Student: The target is an S-protein homolog from Brassicaceae. Its site lies mostly on strands, with aromatic and aliphatic side chains beside charged ones. How can a nanobody cover the oily parts while accommodating their polar neighbours?

The target sequence is: MNHLSCILFVMVLCVELGNAKPFAPNRLYFKNSLGPTNDLKIHCTFNKRDLGIFFVKPGNTEEFRFHGTFSLKNIIDCSLYQKPGPHAMIRAFKSSSGAFDHGKRNYWDAREDGIYFTHGKEVPKLEYKWII

The starting nanobody is: QLQLVESGGGLVQAGGSMRLSCAASRNFEDYVVGWHRQAPGKQRELVAKIAYIVTTYADSVKGRFTISRDNTKNTVYLQMNSLKVEDTAVYYCAARYTFNSPFYWGQGTQVTVSS

Co-folded model of the target and the binder:
């Protein structure tokens, strides 16, 4: 039996079936739909681990890719900051919730009236308002 | 103090592949690690970043470059495929512990892509 067409080794097959086979990573998108001089600053954590600060210029979209861990939860929380003043704290991703998973893309769009979420091809929904 | 040593650079034909390595003097699993490059006459730019298991890429390298981490070797890699002449640059490894920490930088490794 050959699990190297991914069948030869049981451990290789189990790894590829149970986890980290080379299939698409999870993807998050952060779009800045604010005014032309309003940079979007984003600070995220993955399961409380600091991922650093990311900037998104007006009109741009940044893509984050990741594979989950074997932990029971994979959570990405982010703080979004306008310049100056307004901010929001969002749950950008949570595994096994149905709202984020299943190979679909997760889009967060910062607009003047709040932060919109789109899962896959679903209609954008206002999920968070800016805190002034 | 964290020290970073890049290796794996050199001369490669356009369309070819190359793997860069960034070895750390100690465990740096909790660090945000990035590859930056500086072409002649240009500013240093971020190419790819890994923060724990989350990766991001510059648009110019998406689909061609892959950043990865091997914590057992305290090493971060940049796999560069489908290389173009415009990828010619000095490639620098950079790491920081938190978003408000200064970066530690390696000395750089030259990558030259010939047509």
């Amino acid at each position: 039996m050959n699990h190297l067409s991914c069948i030869l080794f049981v451990m290789v097959l189990c790894v590829e079936l149970g986890n980290a086979k080379p299939f698409a990573p999870n993807r998050l998108y952060f779009k800045n739909s604010l005014g032309p001089t309003n940079d979007l600053k984003i600070h995220c954590t993955f399961n409380k681990r600091d991922l650093g600060i990311f900037f998104v210029k007006p009109g741009n979209t940044e893509e984050f890719r990741f594979h989950g861990t074997f932990s029971l939860k994979n959570i990405i929380d982010c703080s979004l900051y306008q310049k100056p003043g307004p901010h929001a704290m969002i749950r950008a991703f949570k595994s096994s919730s149905g709202a984020f998973d299943h190979g679909k893309r997760n889009y967060w769009d910062a607009r003047e009236d709040g932060i919109y979420f789109t899962h896959g091809k679903e209609v954008p929904k206002l999920e968070y308002k800016w805190i002034i | 103090q964290l020290q970073l040593v890049e290796s794996g650079g050199g001369l490669v034909q356009a369309g070819g592949s190359m793997r860069l390595s960034c070895a750390a003097s100690r465990n740096f699993e909790d660090y945000v690690v990035g590859w930056h490059r500086q072409a002649p006459g240009k500013q240093r730019e971020l190419v790819a970043k890994i923060a724990y298991i989350v990766t991001t890429y510059a648009d110019s390298v998406k689909g061609r470059f892959t950043i990865s981490r091997d914590n057992t070797k305290n090493t971060v890699y940049l796999q560069m495929n489908s290389l173009k002449v415009e990828d010619t640059a000095v490639y620098y490894c950079a790491a920081r512990y938190t978003f408000n920490s200064p970066f530690y930088w390696g000395q750089g490794t030259q990558v030259t892509v010939s047509s």

Tutor: We can compare variants, but every structure and effect here comes from computational prediction, not measurement. Numbering runs sequentially along each chain, without an antibody scheme.

Initially, the binder's CDR2 covers target Phe46, Leu51, Phe54, Phe64 and Phe66, while Phe99 in CDR3 meets target His43, Gly52 and Ile53. Binder Asp30 and Lys62 form salt bridges with target Arg49 and Glu63, respectively. Each variant is compared with the best design so far, called the reference.

Student: Is the Thr98→Lys variant, in CDR3, worse at binding than the starting design?

Tutor: No, it is predicted to be better, and it becomes the reference. Both threonine and lysine only graze target Asp50. A positive charge near that carboxylate may help, although no salt bridge appears.

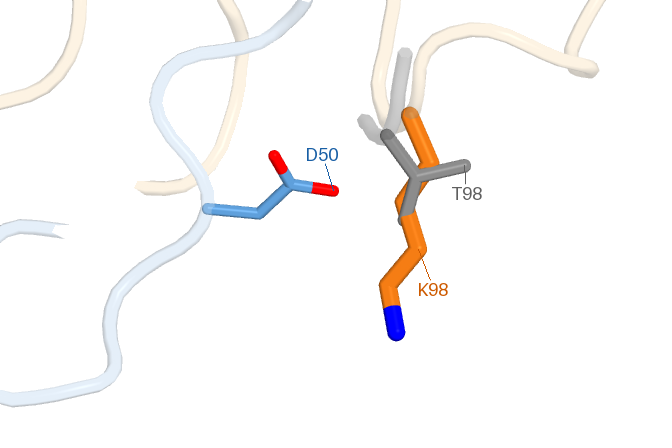
Thr98→Lys beside target Asp50, with the old side chain gray, the new one orange and target residues blue. Dashes in these pictures mark polar contacts in a single prediction; the description keeps to bonds found in a majority of the models.

Student: What is your verdict on Phe99→Thr in CDR3: a help, a hindrance, or neither?

Tutor: A predicted help, and it is carried forward. Phenylalanine rests against target His43 and Ile53, whereas threonine keeps only Ile53. A small polar residue may suit this partly polar patch better than a ring, but the contacts alone do not explain the gain.

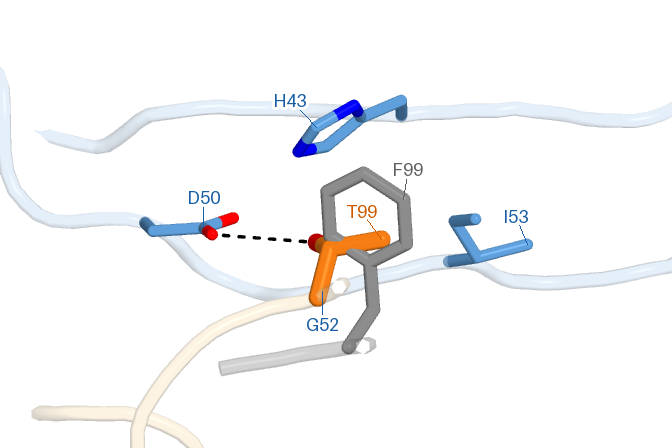
Phe99→Thr with target His43, Asp50, Gly52 and Ile53.

Student: Is the Thr56→Ile version, in CDR2, a better binder than the reference?

Tutor: No, it is predicted to be poorer. Threonine lies against target Phe54, Glu62 and Phe64 and hydrogen-bonds to Glu62. Isoleucine keeps the aromatic contacts but loses the glutamate, suggesting that a purely oily side chain serves only part of this mixed surface.

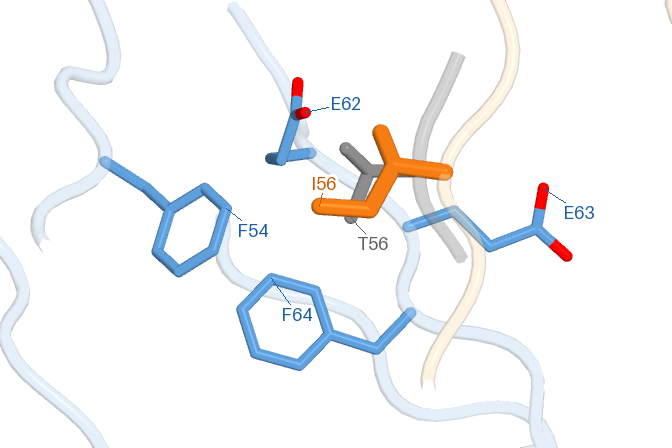
Thr56→Ile with target Phe54, Glu62, Glu63 and Phe64.

Student: Does Thr56→His leave binding intact?

Tutor: No, it severely impairs predicted binding. Histidine still touches both target phenylalanines and hydrogen-bonds to Glu62, though it no longer nestles against that glutamate. The hydrogen bond is therefore not sufficient, and threonine's compact shape probably matters too.

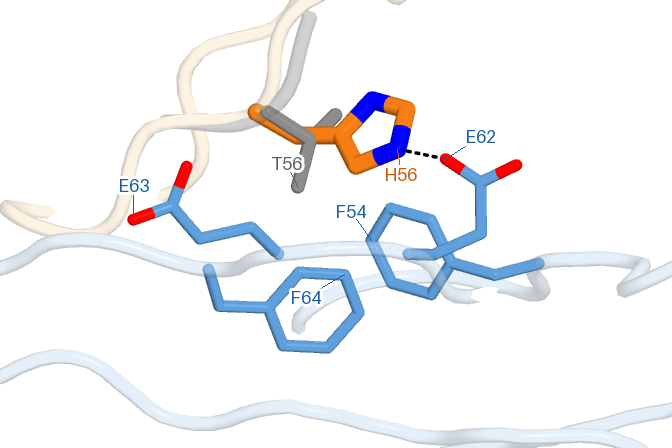
Thr56→His with target Phe54, Glu62, Glu63 and Phe64.

Student: Is the Lys49→Glu variant, in CDR2, worse at binding than the reference?

Tutor: Yes, it is predicted to be far worse. Lysine hydrogen-bonds to the backbone of target Ile53 and leans on Phe54. With glutamate, the binder cannot be placed reliably, so its contacts are unknown. Glutamate cannot donate that hydrogen bond, and reversing the charge may also be costly at a site with several acidic residues.

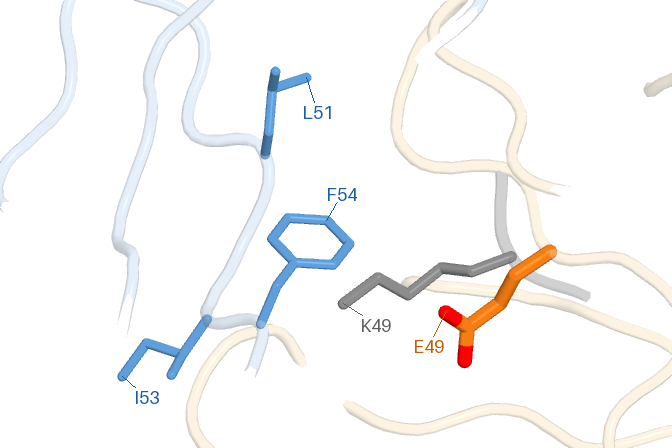
Lys49→Glu with target Leu51, Ile53 and Phe54.

Student: Take Val32→Ser in CDR1 with Ile53→Thr and Thr56→Ile in CDR2. Help, hindrance, or neither?

Tutor: A hindrance, by prediction, so the reference stays. Binder Val32 brushes target Leu51 and Gly52, and serine brushes only Leu51. Binder position 53 trades contact with target Phe46 for a hydrogen bond to the His67 backbone. Ile56 keeps threonine's neighbours but lacks its hydrogen bond to target Glu62. That mutation is unfavourable alone and may contribute here, but the effects of the others cannot be separated.

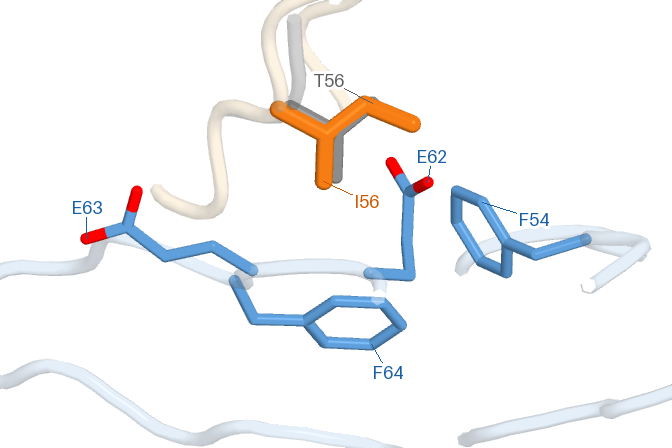
Thr56→Ile in the combined variant, with target Phe54, Glu62, Glu63 and Phe64.

Student: Is the version with Val32→Ser plus Ser101→Ala and Phe103→Ala in CDR3 a better binder?

Tutor: Yes, it is predicted to be better, and all three mutations enter the reference. Ser32 again skims target Leu51 and loses Gly52, while binder positions 101 and 103 have no persistent target contact before or after. The contacts do not account for the improvement, and no single mutation can take the credit.

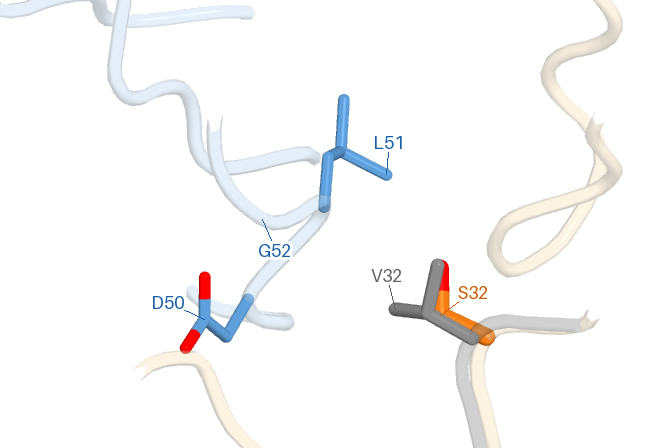
Val32→Ser with target Asp50, Leu51 and Gly52.

Student: Do Ile53→Val, Val54→Leu and Tyr57→Trp, together in CDR2, leave binding intact?

Tutor: No, modelled binding falls sharply. Binder position 53 still touches target Phe46, and position 57 still touches Arg65. Val54 sits among target Phe46, Leu51, Phe64 and Phe66, whereas leucine loses Phe46 and Phe66 and picks up Phe54. Nearby, binder Thr56 leaves target Glu62 and gains a hydrogen bond to the Glu63 backbone. These conservative mutations seem collectively to disturb a close fit, so matching hydrophobicity may not be enough when shape changes.

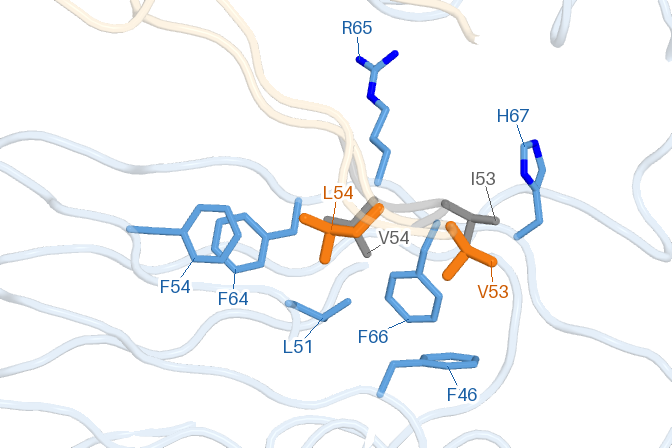
Val54→Leu and Ile53→Val with target Phe46, Leu51, Phe54, Phe64, Arg65, Phe66 and His67.

Student: Is the Tyr52→Val variant, also in CDR2, worse than the reference?

Tutor: Yes, it is expected to bind less well. Tyrosine lies against target Phe46 and Arg49. Valine retains both and adds Leu51, but binder Val54 loses contact with Phe46. The broad ring may cover this surface better and help keep its neighbour seated.

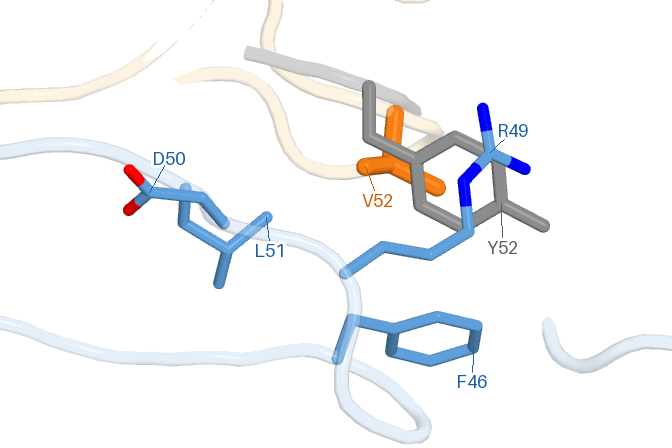
Tyr52→Val with target Phe46, Arg49, Asp50 and Leu51.

Student: And your verdict on the binder's Ile53→Asp?

Tutor: A predicted hindrance. Isoleucine rests on target Phe46. Aspartate instead meets Phe66 and His67 and hydrogen-bonds to the backbones of His67 and Gly68. Those new bonds probably fail to repay the lost hydrophobic contact and the cost of stripping water from a carboxylate.

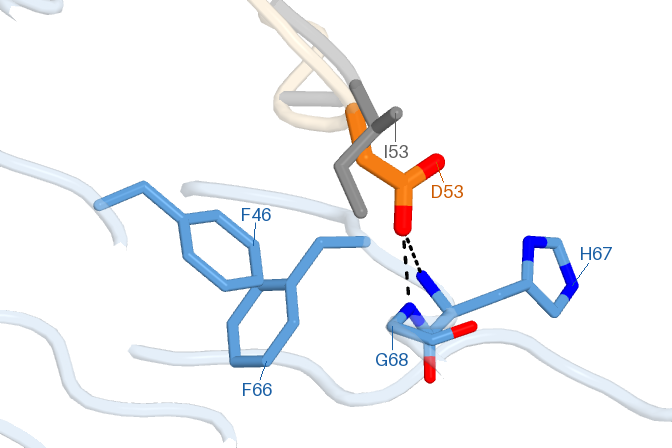
Ile53→Asp with target Phe46, Phe66, His67 and Gly68.

Student: Does Thr55→Asn, in CDR2, make a better binder?

Tutor: No, a poorer one in the prediction. Both residues make the same backbone-to-backbone hydrogen bond with target Arg65, so the contacts offer no explanation. One possibility is that asparagine is less comfortable in the extended conformation that pairing with a strand usually requires.

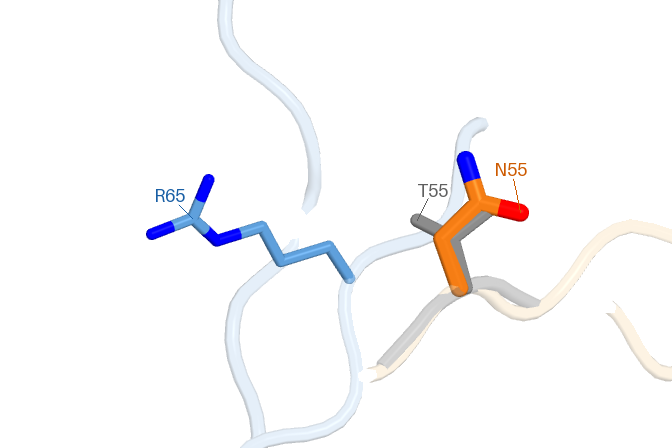
Thr55→Asn with target Arg65.

Student: Does Thr55→Glu leave binding intact?

Tutor: Yes, predicted binding is essentially untouched, and the reference keeps threonine. The backbone hydrogen bond with target Arg65 persists. Main-chain atoms can make that bond with very different side chains attached, though asparagine shows that the choice still matters.

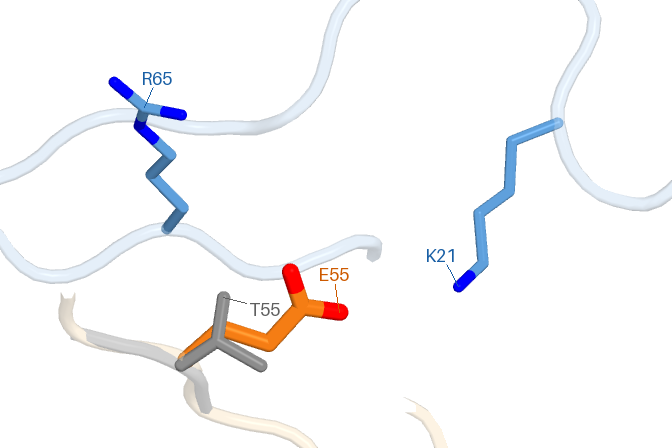
Thr55→Glu with target Lys21 and Arg65.

Student: Is the Asp30→Ser variant, in CDR1, worse at binding?

Tutor: No, it is predicted to be about equivalent, and the reference is unchanged. Aspartate forms a salt bridge with target Arg49, while serine makes no lasting target contact. The bridge apparently adds little, perhaps because water satisfies the separated charges nearly as well.

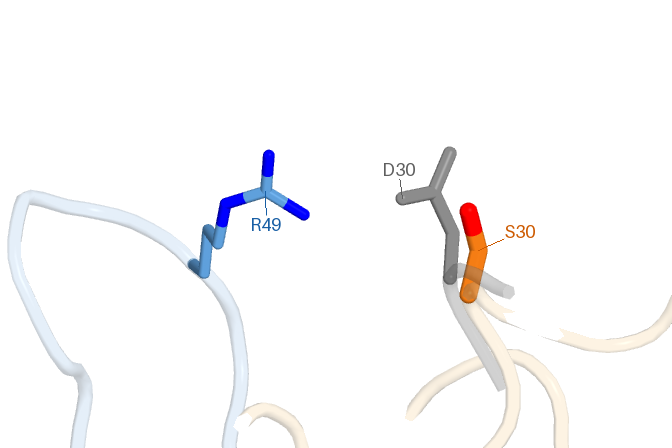
Asp30→Ser with target Arg49.

Student: Are Asp30→His, Lys49→Met and Thr99→Tyr together a help, a hindrance, or neither?

Tutor: A large hindrance to computed binding. His30 replaces the salt bridge to target Arg49 with a hydrogen bond. Met49 keeps contact with target Phe54 but loses lysine's hydrogen bond, which in this reference goes to the Leu51 backbone. Thr99 here hydrogen-bonds to target His43 and Asp50, with a backbone bond to Asp50 as well. Tyrosine keeps touching His43 and Ile53 and adds Gly52, but makes none of those bonds. The earlier single mutations make positions 49 and 99 likelier culprits than 30, though this variant isolates none.

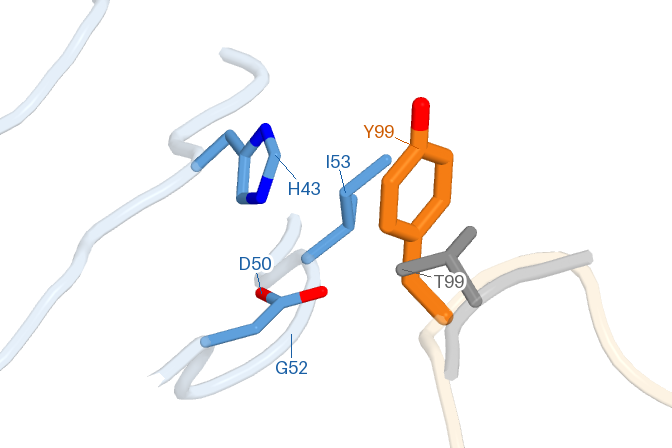
Thr99→Tyr, with the old binder laid onto the new pose, beside target His43, Asp50, Gly52 and Ile53.

Student: Is the version with Ile53→Thr, Thr56→Ile and Lys98→Asn a better binder than the reference?

Tutor: No, it is predicted to be far poorer. Binder position 53 again exchanges target Phe46 for a bond to the His67 backbone, and position 56 loses target Glu62. Asn98 sits more firmly against target Asp50 than lysine does. Elsewhere, framework Lys62 loses its salt bridge with target Glu63, and binder Thr99 gains contact with Gly52 but loses its hydrogen bond to His43. The disturbance seems to spread beyond the mutated positions.

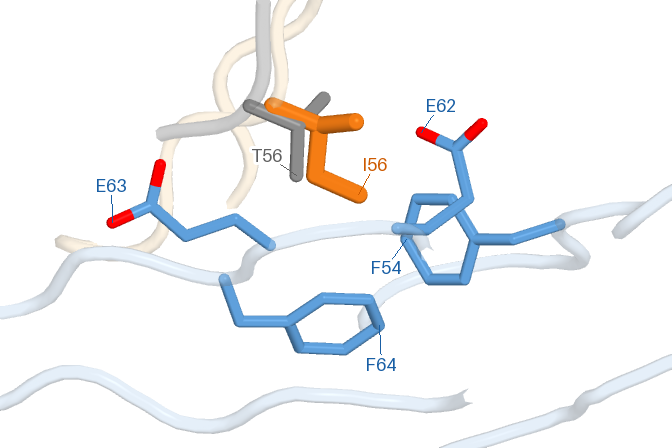
Thr56→Ile in this combination, with target Phe54, Glu62, Glu63 and Phe64.

Student: Which design ranks highest overall?

Tutor: The one carrying Val32→Ser, Thr98→Lys, Phe99→Thr, Ser101→Ala and Phe103→Ala. It is predicted to bind far better than the start, with moderate confidence in the modelled interface.

Its sequence is: QLQLVESGGGLVQAGGSMRLSCAASRNFEDYSVGWHRQAPGKQRELVAKIAYIVTTYADSVKGRFTISRDNTKNTVYLQMNSLKVEDTAVYYCAARYKTNAPAYWGQGTQVTVSS

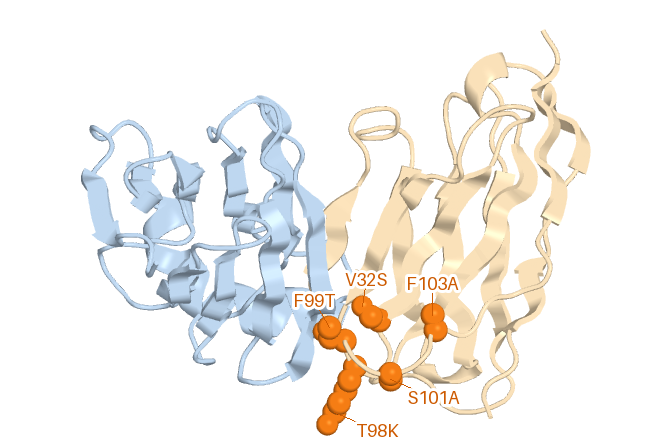
The whole final complex, with the target pale blue, the binder pale orange and side chains that differ from the start as orange spheres.

Student: So what does this target want from a binder?

Tutor: The predictions favour a closely fitted CDR2 over the target's hydrophobic patch. On the binder, that means an aromatic Tyr52 and a hydrophobic Ile53 against target Phe46, and probably a compact Val54, though that position changes only in combination. Lys49 offers a donor to the target backbone, and the small, polar Thr56 fits between the target's aromatic rings and Glu62. Position 55 pairs through its backbone with target Arg65 and accepts threonine or glutamate. In CDR3, the predictions prefer lysine to threonine at 98, and a small hydroxyl-bearing residue at 99 near target His43 and Asp50. The salt bridge from binder Asp30 appears dispensable.

They disfavour acidic residues at binder positions 49 and 53, valine at 52, asparagine at 55, the larger isoleucine or histidine at 56, and an aromatic ring at 99.